# Substitutions in a minibinder against a PaaI family thioesterase

The target is a PaaI family thioesterase from Euryarchaeota.

Target sequence: MSYIEDIKSKGNAANPYFCLMGIEAGDFGGGRAELSMKVRGDMLNGAGWLQGGVYVSLADEAMALAIFTVLEEGKGIATVSESTDYYKGLKSGILTAKAKIIKKTRKLIFAESITCSEDGSTVYSRTSASFLITG

Starting binder sequence: HIVLDDEIYDIMDELVDIMEYLNFPIFYGGSPSDEQIEWFINTKEVQDLIEKHGLTKEEVRQMLRILFGH

Predicted complex (target, then binder):
Amino acid sequence: MSYIEDIKSKGNAANPYFCLMGIEAGDFGGGRAELSMKVRGDMLNGAGWLQGGVYVSLADEAMALAIFTVLEEGKGIATVSESTDYYKGLKSGILTAKAKIIKKTRKLIFAESITCSEDGSTVYSRTSASFLITG
Amino acid sequence: HIVLDDEIYDIMDELVDIMEYLNFPIFYGGSPSDEQIEWFINTKEVQDLIEKHGLTKEEVRQMLRILFGH
């Protein structure tokens, strides 16, 4: 069963990291994906703001899901590079990642994701990444 | 300065093919050093690719910066 089929049938149970972080899949397909999670108190840094790595983790998982909606069966990906710009902090509420493929070539995928509030009105971060197609 | 078009993306794919052929590390948890990048560019395989496509070493260097996040 493909990762996409697993997500559709099992929800969060398809990905142990989704279970760990409380990540839930929204809409996905056509090289796009949305994920969301509730910010928990144990995710905050020493100053009481969401730890920067959490934005990256959610964005990375959203990009991966977006990629798997169009990736050929039997293929995988490995991250080559990933970079994040942070615009605004967050202490609680719902964090949403919206990812899309920018370009897929024979060997590579370039993708990006923002993280934002549930209604999309506030953008917290933007992540850009390159991936090697494996398999 | 490199404009990312279909030809440049095809050349980037060829660079990845050469990296795989040479066992150049692509995803071992870090960007290659400037020294490793210059070594790779100066290999026969990459020099042949440069000649084939009428490129410069600097254009290839820019493609590698895009790939490795610089």

All structures and effects on binding described here are computed estimates, untested by experiment.

## Mutant 1: Glu20Ser and Leu67Phe

The model says that Glu20Ser with Leu67Phe greatly weakens the interface relative to the starting design. There, Glu20 in binder helix 1 forms a salt bridge with target Lys107. Leu67 in binder helix 4 rests against target Val80 and Leu108, with a backbone hydrogen bond to target Ser130. The mutant cannot be placed reliably, so either lost charge pairing or crowding by the ring could be responsible. The starting design is kept.

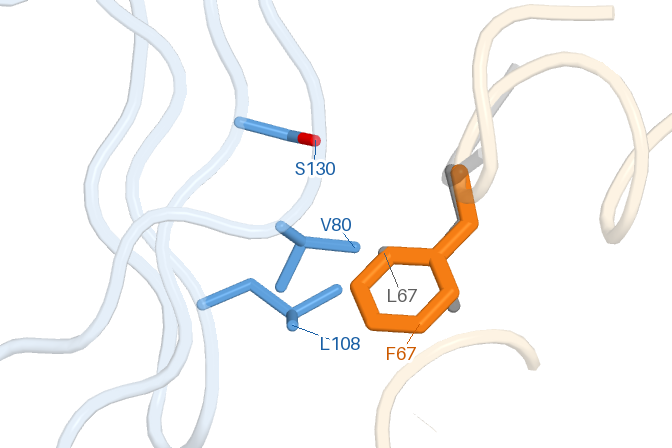
Leu67Phe near target Val80, Leu108 and Ser130, with the old side chain gray, the new one orange and target residues blue. Dashes in these pictures mark polar contacts in a single prediction; the discussion ignores those that don't recur across predictions.

## Mutant 2: Phe27Ala and Leu67Ile

Given Phe27Ala and Leu67Ile, predicted binding rises. In a binder loop, Phe27 lies against target Ala78 and Leu132. The smaller Ala27 only grazes the target, but its neighbor Tyr28 now settles on target Ala78. Binder Ile67 keeps the contacts with target Leu108 and Ser130 while giving up Val80. Removing the ring may let the loop sit better, although the isoleucine could also account for the gain. Both substitutions are carried forward in the best design so far.

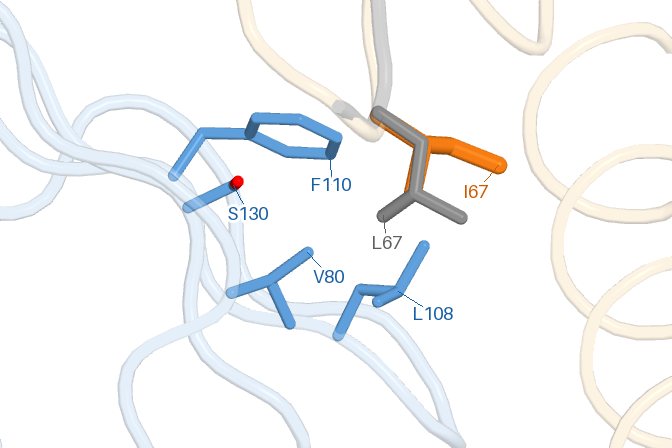
Leu67Ile beside target Val80, Leu108, Phe110 and Ser130.

## Mutant 3: Tyr28Gly and Ile67Val

Taken together, Tyr28Gly and Ile67Val appear roughly neutral for modeled binding. Binder Val67 preserves the contacts with target Leu108 and Ser130. In the binder loop, position 28 loses its hold on target Ala78 and Ile26 leaves target Val80, but Ala27 now meets both, which may compensate. Neither substitution is kept.

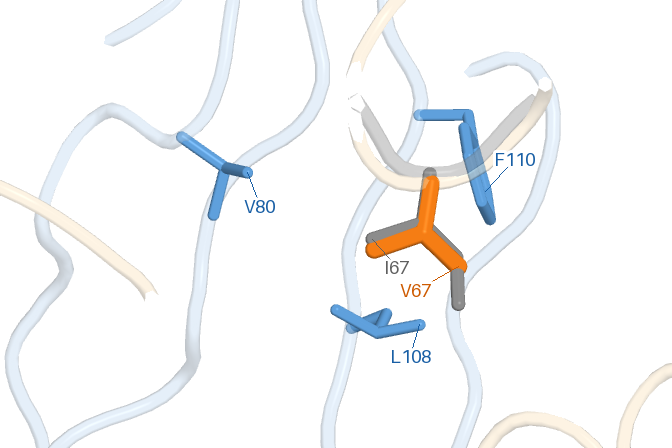
Ile67Val beside target Val80, Leu108 and Phe110.

## Mutant 4: Tyr9Glu and Ile67Tyr

According to the model, Tyr9Glu with Ile67Tyr makes the interface far weaker than that of the best design so far. Tyr9 in binder helix 1 normally lies across target Lys103, Thr105 and Phe110, a surface suited to a broad ring. Glutamate would cover it poorly, while tyrosine at binder position 67 may be too bulky beside target Leu108. No dependable complex emerges to distinguish these possibilities, and the pair is discarded.

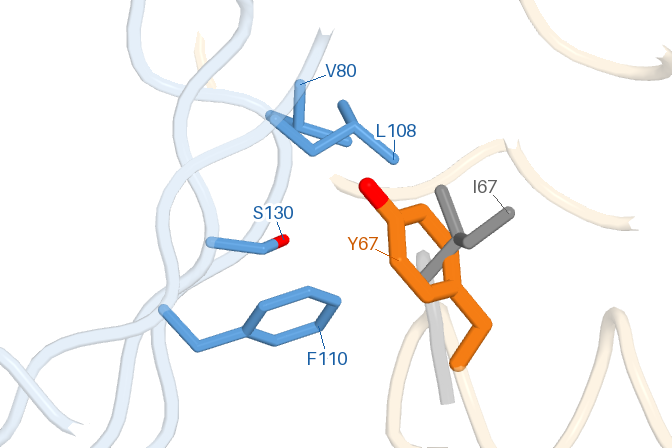
Ile67Tyr with target Val80, Leu108, Phe110 and Ser130.

## Mutant 5: Asp13Gln and Gly69Gln

With Asp13Gln and Gly69Gln, expected binding drops sharply. Asp13 in binder helix 1 nestles against a target loop, hydrogen bonding to its Thr105 and to the backbone of its Arg106 and Lys107. A short carboxylate is well suited to accepting such bonds, whereas glutamine is longer and neutral. Binder Gly69 only brushes target Ser81, though its flexibility could matter. The mutant's position on the target is uncertain, and it is set aside.

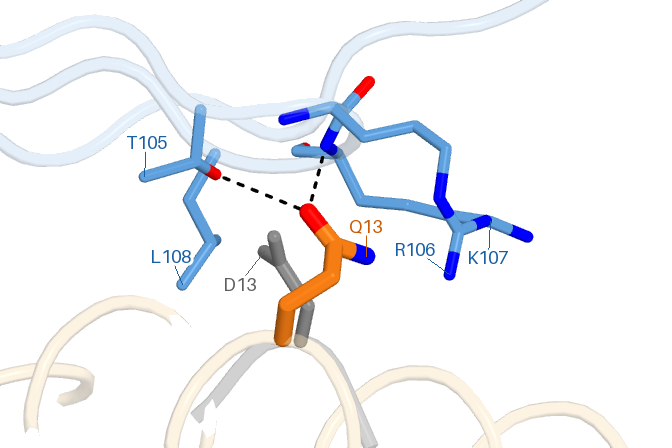
Asp13Gln with target Thr105, Arg106, Lys107 and Leu108.

## Mutant 6: Asp13Tyr and Ile67His

In combination, Asp13Tyr and Ile67His are predicted to disfavor binding strongly. Tyrosine is probably too large to reproduce the aspartate's hydrogen bonds with the target loop, and histidine brings a polar ring to the nonpolar contact with target Leu108. Without a trustworthy bound structure, the loss cannot be divided between them. The best design so far stands.

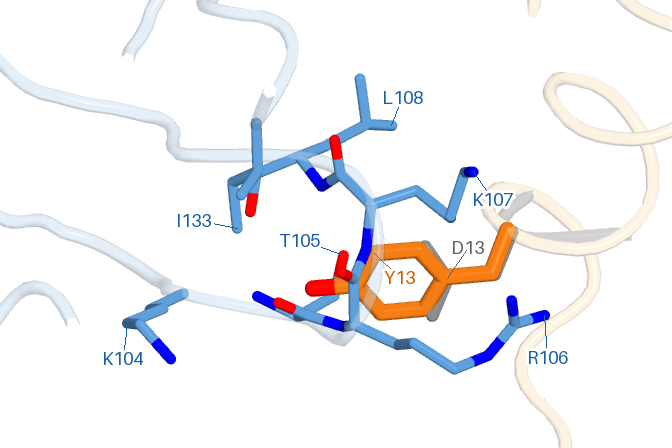
Asp13Tyr, laid onto the earlier design's pose, near target Thr105, Arg106, Lys107 and Leu108.

## Mutant 7: Asp13Trp and Tyr28Arg

Modeling indicates that Asp13Trp with Tyr28Arg severely weakens the interface. The tryptophan side chain cannot accept hydrogen bonds from the target loop as aspartate does, and arginine puts a charge where the binder's tyrosine covers target Ala78. No clear binding arrangement is found. Since binder position 28 tolerates glycine in mutant 3, the tryptophan is the likelier cause. Neither change is retained.

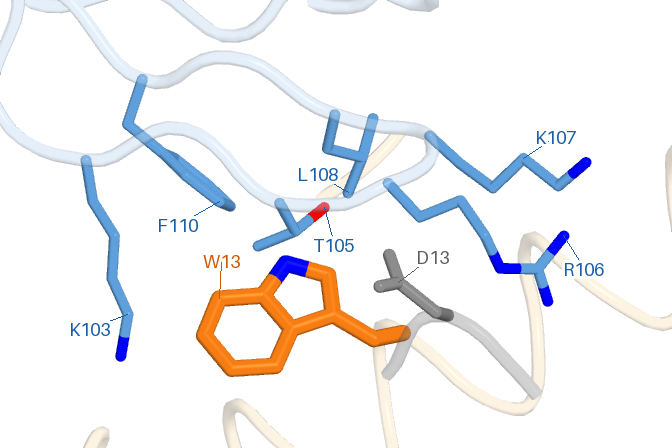
Asp13Trp among target Lys103, Thr105, Arg106, Lys107 and Phe110.

## Mutant 8: Asp13Thr and Glu20Tyr

Computed binding, given Asp13Thr and Glu20Tyr, falls steeply. Binder Thr13 still hydrogen bonds to target Thr105 and touches target Arg106 and Lys107, but the bonds to their backbone disappear. Binder Tyr20 trades the salt bridge with target Lys107 for contact with target Leu132. Elsewhere, binder Met12 reaches target Phe110, and binder Ile26 leaves target Val80. The new nonpolar contacts apparently cannot repay these losses, and the mutant is dropped.

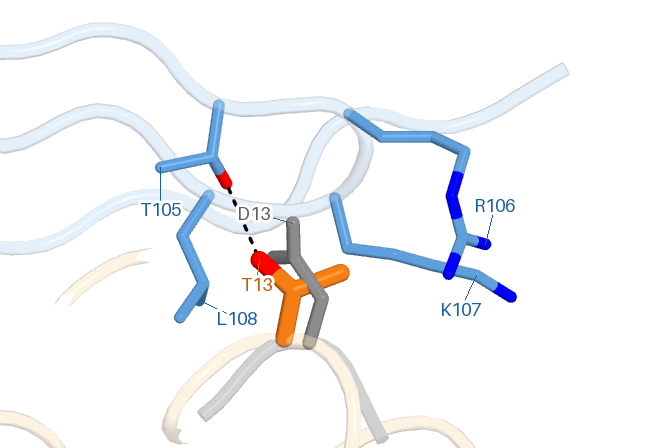
Asp13Thr beside target Thr105, Arg106, Lys107 and Leu108.

## Mutant 9: Met12Ile and Phe68Tyr

As a pair, Met12Ile and Phe68Tyr appear to disfavor binding in the model. Binder Met12 skims target Leu108 and Phe110, whereas Ile12 skims only the leucine. Tyr68 in binder helix 4 keeps the phenylalanine's contact with target Val80 and backbone hydrogen bond to target Ser81. These small differences hardly explain the result, but binder Ile67 also loses its packing against target Leu108, suggesting an indirect cost. The pair is not adopted.

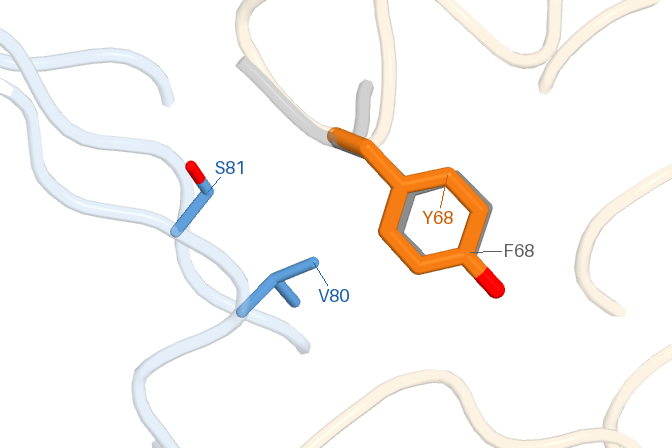
Phe68Tyr next to target Val80 and Ser81.

## Mutant 10: Asp13Gln and Gly69Leu

The model finds that Asp13Gln with Gly69Leu weakens the interface greatly. As in mutant 5, no reliable complex forms, although the binder residue near target Ser81 is now nonpolar. The shared loss of aspartate at the target loop is a plausible cause. Both mutants also remove binder Gly69, however, so the glutamine's effect is not isolated. The best design so far is unchanged.

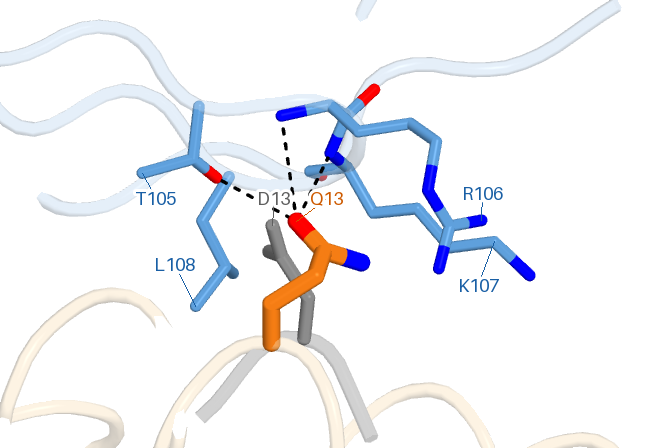
Asp13Gln near target Thr105, Arg106, Lys107 and Leu108.

## Mutant 11: Tyr9Trp and Ala27Met

Given Tyr9Trp and Ala27Met, predicted binding drops. Binder Trp9 covers target Lys103, Thr105 and Phe110 as tyrosine does, but the salt bridge from binder Asp6 to target Lys103 is lost, perhaps disturbed by the larger ring. Binder Met27 replaces alanine's light touch with packing against target Ala78 and Leu132, much like the original phenylalanine. Larger side chains bring no net benefit here, and neither is kept.

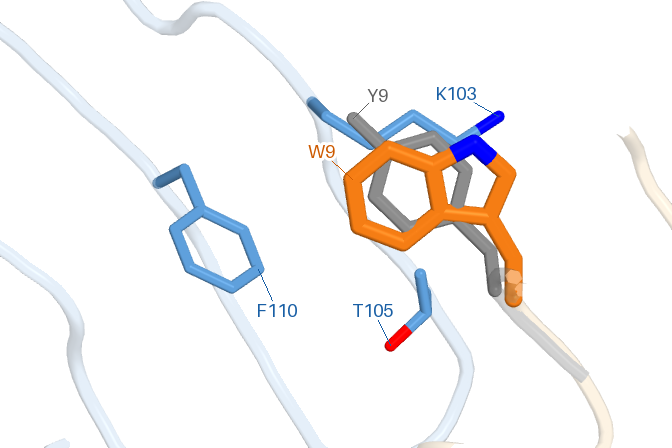
Tyr9Trp with target Lys103, Thr105 and Phe110.

## Mutant 12: Tyr9Gln and Val16Glu

Together, Tyr9Gln and Val16Glu are expected to disfavor binding heavily. Val16 in binder helix 1 sits against target Lys107 and Leu108. Glutamate might seem a good partner for the lysine, but partly burying its charge beside leucine is probably costly. Glutamine meanwhile removes the binder's ring from target Phe110. The mutant has no well-defined placement to confirm either explanation and is discarded.

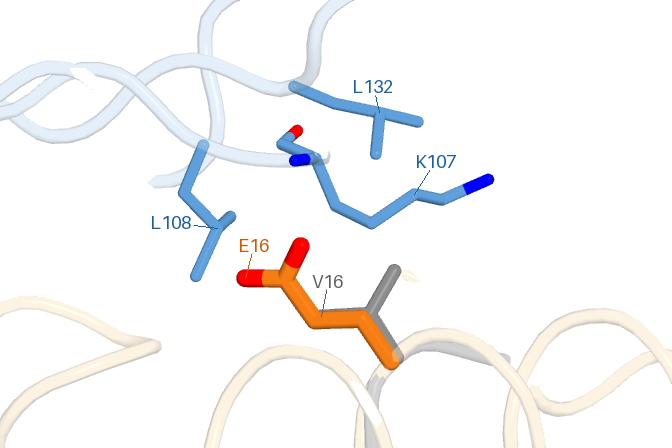
Val16Glu, laid onto the earlier design's pose, near target Lys107, Leu108 and Leu132.

## Mutant 13: Asp13Leu and Ile66Met

In the model, Asp13Leu with Ile66Met leaves a much weaker interface. Leucine resembles aspartate in shape, but its side chain cannot hydrogen bond to the target loop. Ile66 in binder helix 4 leans on target Phe110, a contact that flexible methionine might hold less well. The bound structure is too uncertain to separate these effects, and neither substitution goes forward.

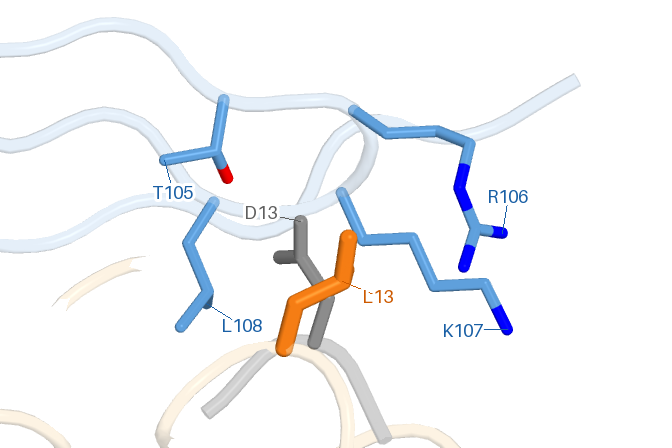
Asp13Leu beside target Thr105, Arg106, Lys107 and Leu108.

## Mutant 14: Glu20Leu and Gly29Ala

With Glu20Leu and Gly29Ala, computed binding stays about level. Binder Leu20 gives up the salt bridge and scarcely reaches target Lys107, while binder loop position 29 makes no lasting target contact in either form. The salt bridge thus seems dispensable, which points toward the partner substitutions as the main problems in mutants 1 and 8. Mutant 2 remains the best design so far.

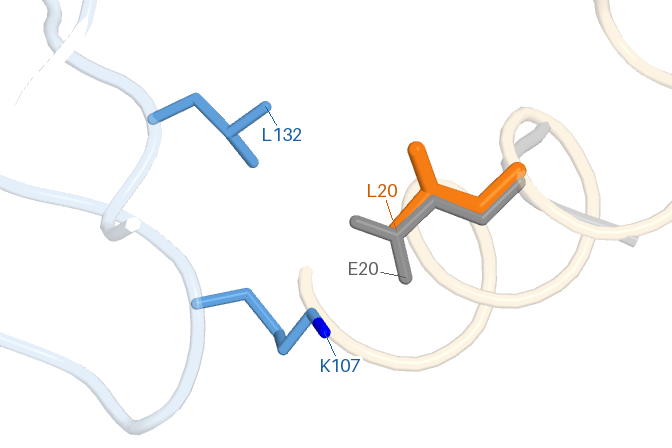
Glu20Leu with target Lys107 and Leu132.

## Mutant 15: Val16Asp and Tyr28Phe

Taken jointly, Val16Asp and Tyr28Phe appear highly unfavorable for predicted binding. Phenylalanine retains the ring that meets target Ala78, a conservative change. Aspartate instead places a charge in valine's spot against target Lys107 and Leu108. As in mutant 12, no credible complex results, suggesting that binder position 16 tolerates acids poorly. The pair is set aside.

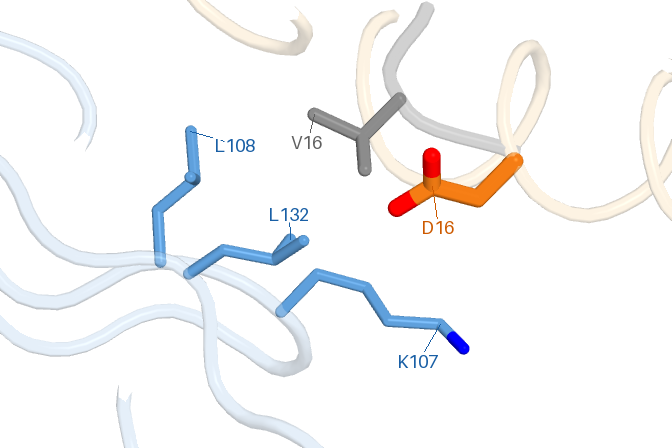
Val16Asp near target Lys107, Leu108 and Leu132.

## Mutant 16: Glu20Gln and Lys57Glu

The model says that Glu20Gln with Lys57Glu strengthens the interface. Binder Gln20 replaces the salt bridge to target Lys107 with a hydrogen bond, and binder Ala27 now rests on target Ala78 and Leu132. Position 57 in binder helix 4 has no persistent target contact before or after. The gain may reflect closer seating of the loop or longer-range attraction between binder Glu57 and this basic site. Both substitutions join the best design so far.

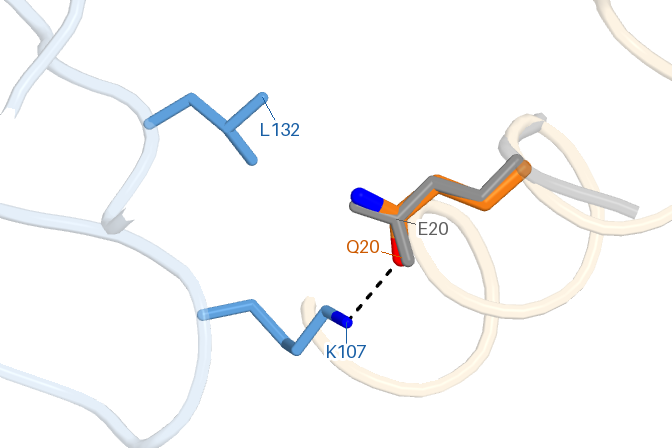
Glu20Gln beside target Lys107 and Leu132.

## Mutant 17: Tyr9Asp and Asp13Trp

Given Tyr9Asp and Asp13Trp, expected binding falls far below that of mutant 16. The first substitution removes the ring spanning target Lys103, Thr105 and Phe110, and the second removes the carboxylate that grips the target loop. Aspartate one helical turn earlier apparently cannot stand in for it. The binder finds no convincing position, and the pair is discarded.

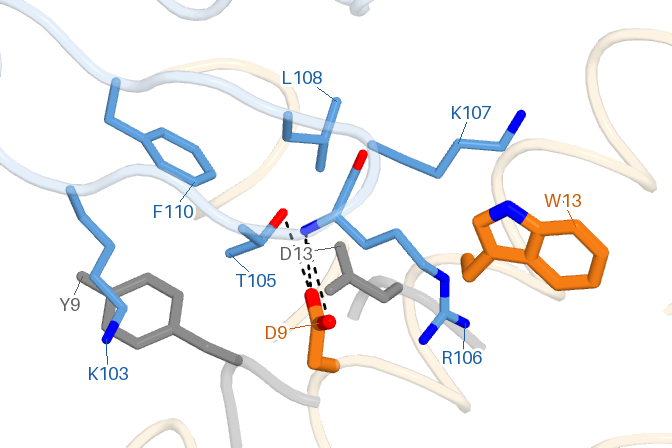
Asp13Trp and Tyr9Asp among target Lys103, Thr105, Arg106, Lys107 and Phe110.

## Mutant 18: Asp13Thr and Ala27Trp

Combined, Asp13Thr and Ala27Trp appear to disfavor modeled binding strongly. Binder Thr13 again keeps the hydrogen bond to target Thr105 but loses those to the backbone of target Arg106 and Lys107, while binder Met12 gains contact with target Phe110. Binder Trp27 meets target Ala78 and Leu132 as alanine does, but binder Tyr28 loses its place on that Ala78. The parallel with mutant 8 suggests that the backbone bonds matter, though loop crowding may contribute. Neither change is kept.

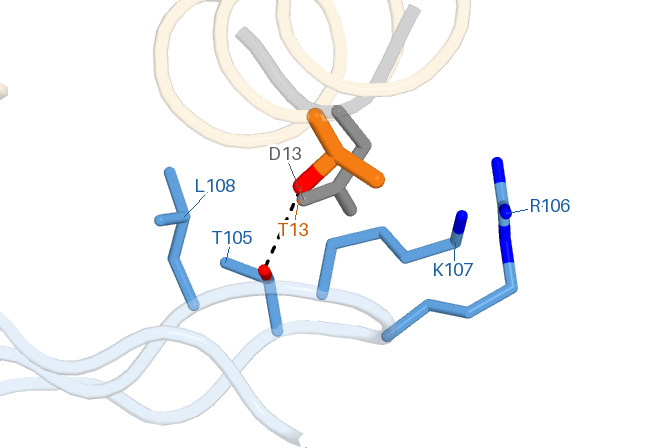
Asp13Thr with target Thr105, Arg106, Lys107 and Leu108.

## The resulting design and the target's preferences

The best design overall is mutant 16, which carries Glu20Gln, Phe27Ala, Lys57Glu and Leu67Ile. It is predicted to bind far better than the starting design, and its interface is modeled with confidence.

Final binder sequence: HIVLDDEIYDIMDELVDIMQYLNFPIAYGGSPSDEQIEWFINTKEVQDLIEKHGLTEEEVRQMLRIIFGH

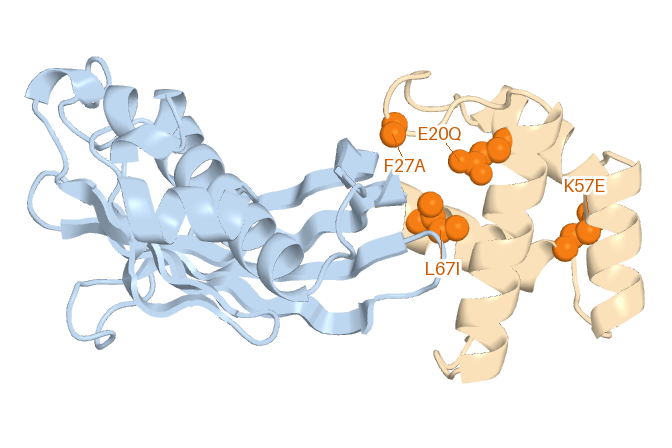
The final complex, with the target pale blue, the binder pale orange and side chains that differ from the start as orange spheres.

Because all substitutions come in pairs, preferences at single positions are inferences. In binder helix 1, the predictions most consistently favor Asp13, whose short carboxylate engages the target loop from Thr105 to Lys107. They also favor a tyrosine ring at binder position 9 and a compact nonpolar residue at 16. Binder Asp6 and Asp17, never varied, supply salt bridges, the former to target Lys103 and the latter to target Arg106 and Lys107. Binder position 20 needs no charge and does best as glutamine, accompanied by Glu57.

Against the target's strands, the predictions favor nonpolar side chains of fitting size. In the binder loop, a small Ala27 between Ile26 and the more dispensable Tyr28 helps cover target Ala78, Val80 and Leu132. In binder helix 4, Ile66, a branched aliphatic residue at 67 and Phe68 meet target Phe110, Leu108 and Val80 respectively, with backbone hydrogen bonds to target Ser130 and Ser81. The binder changes most consistently tied to large predicted losses, and so best avoided, are replacement of Asp13, acidic or amide side chains at 9, acids at 16 and aromatic rings at 67.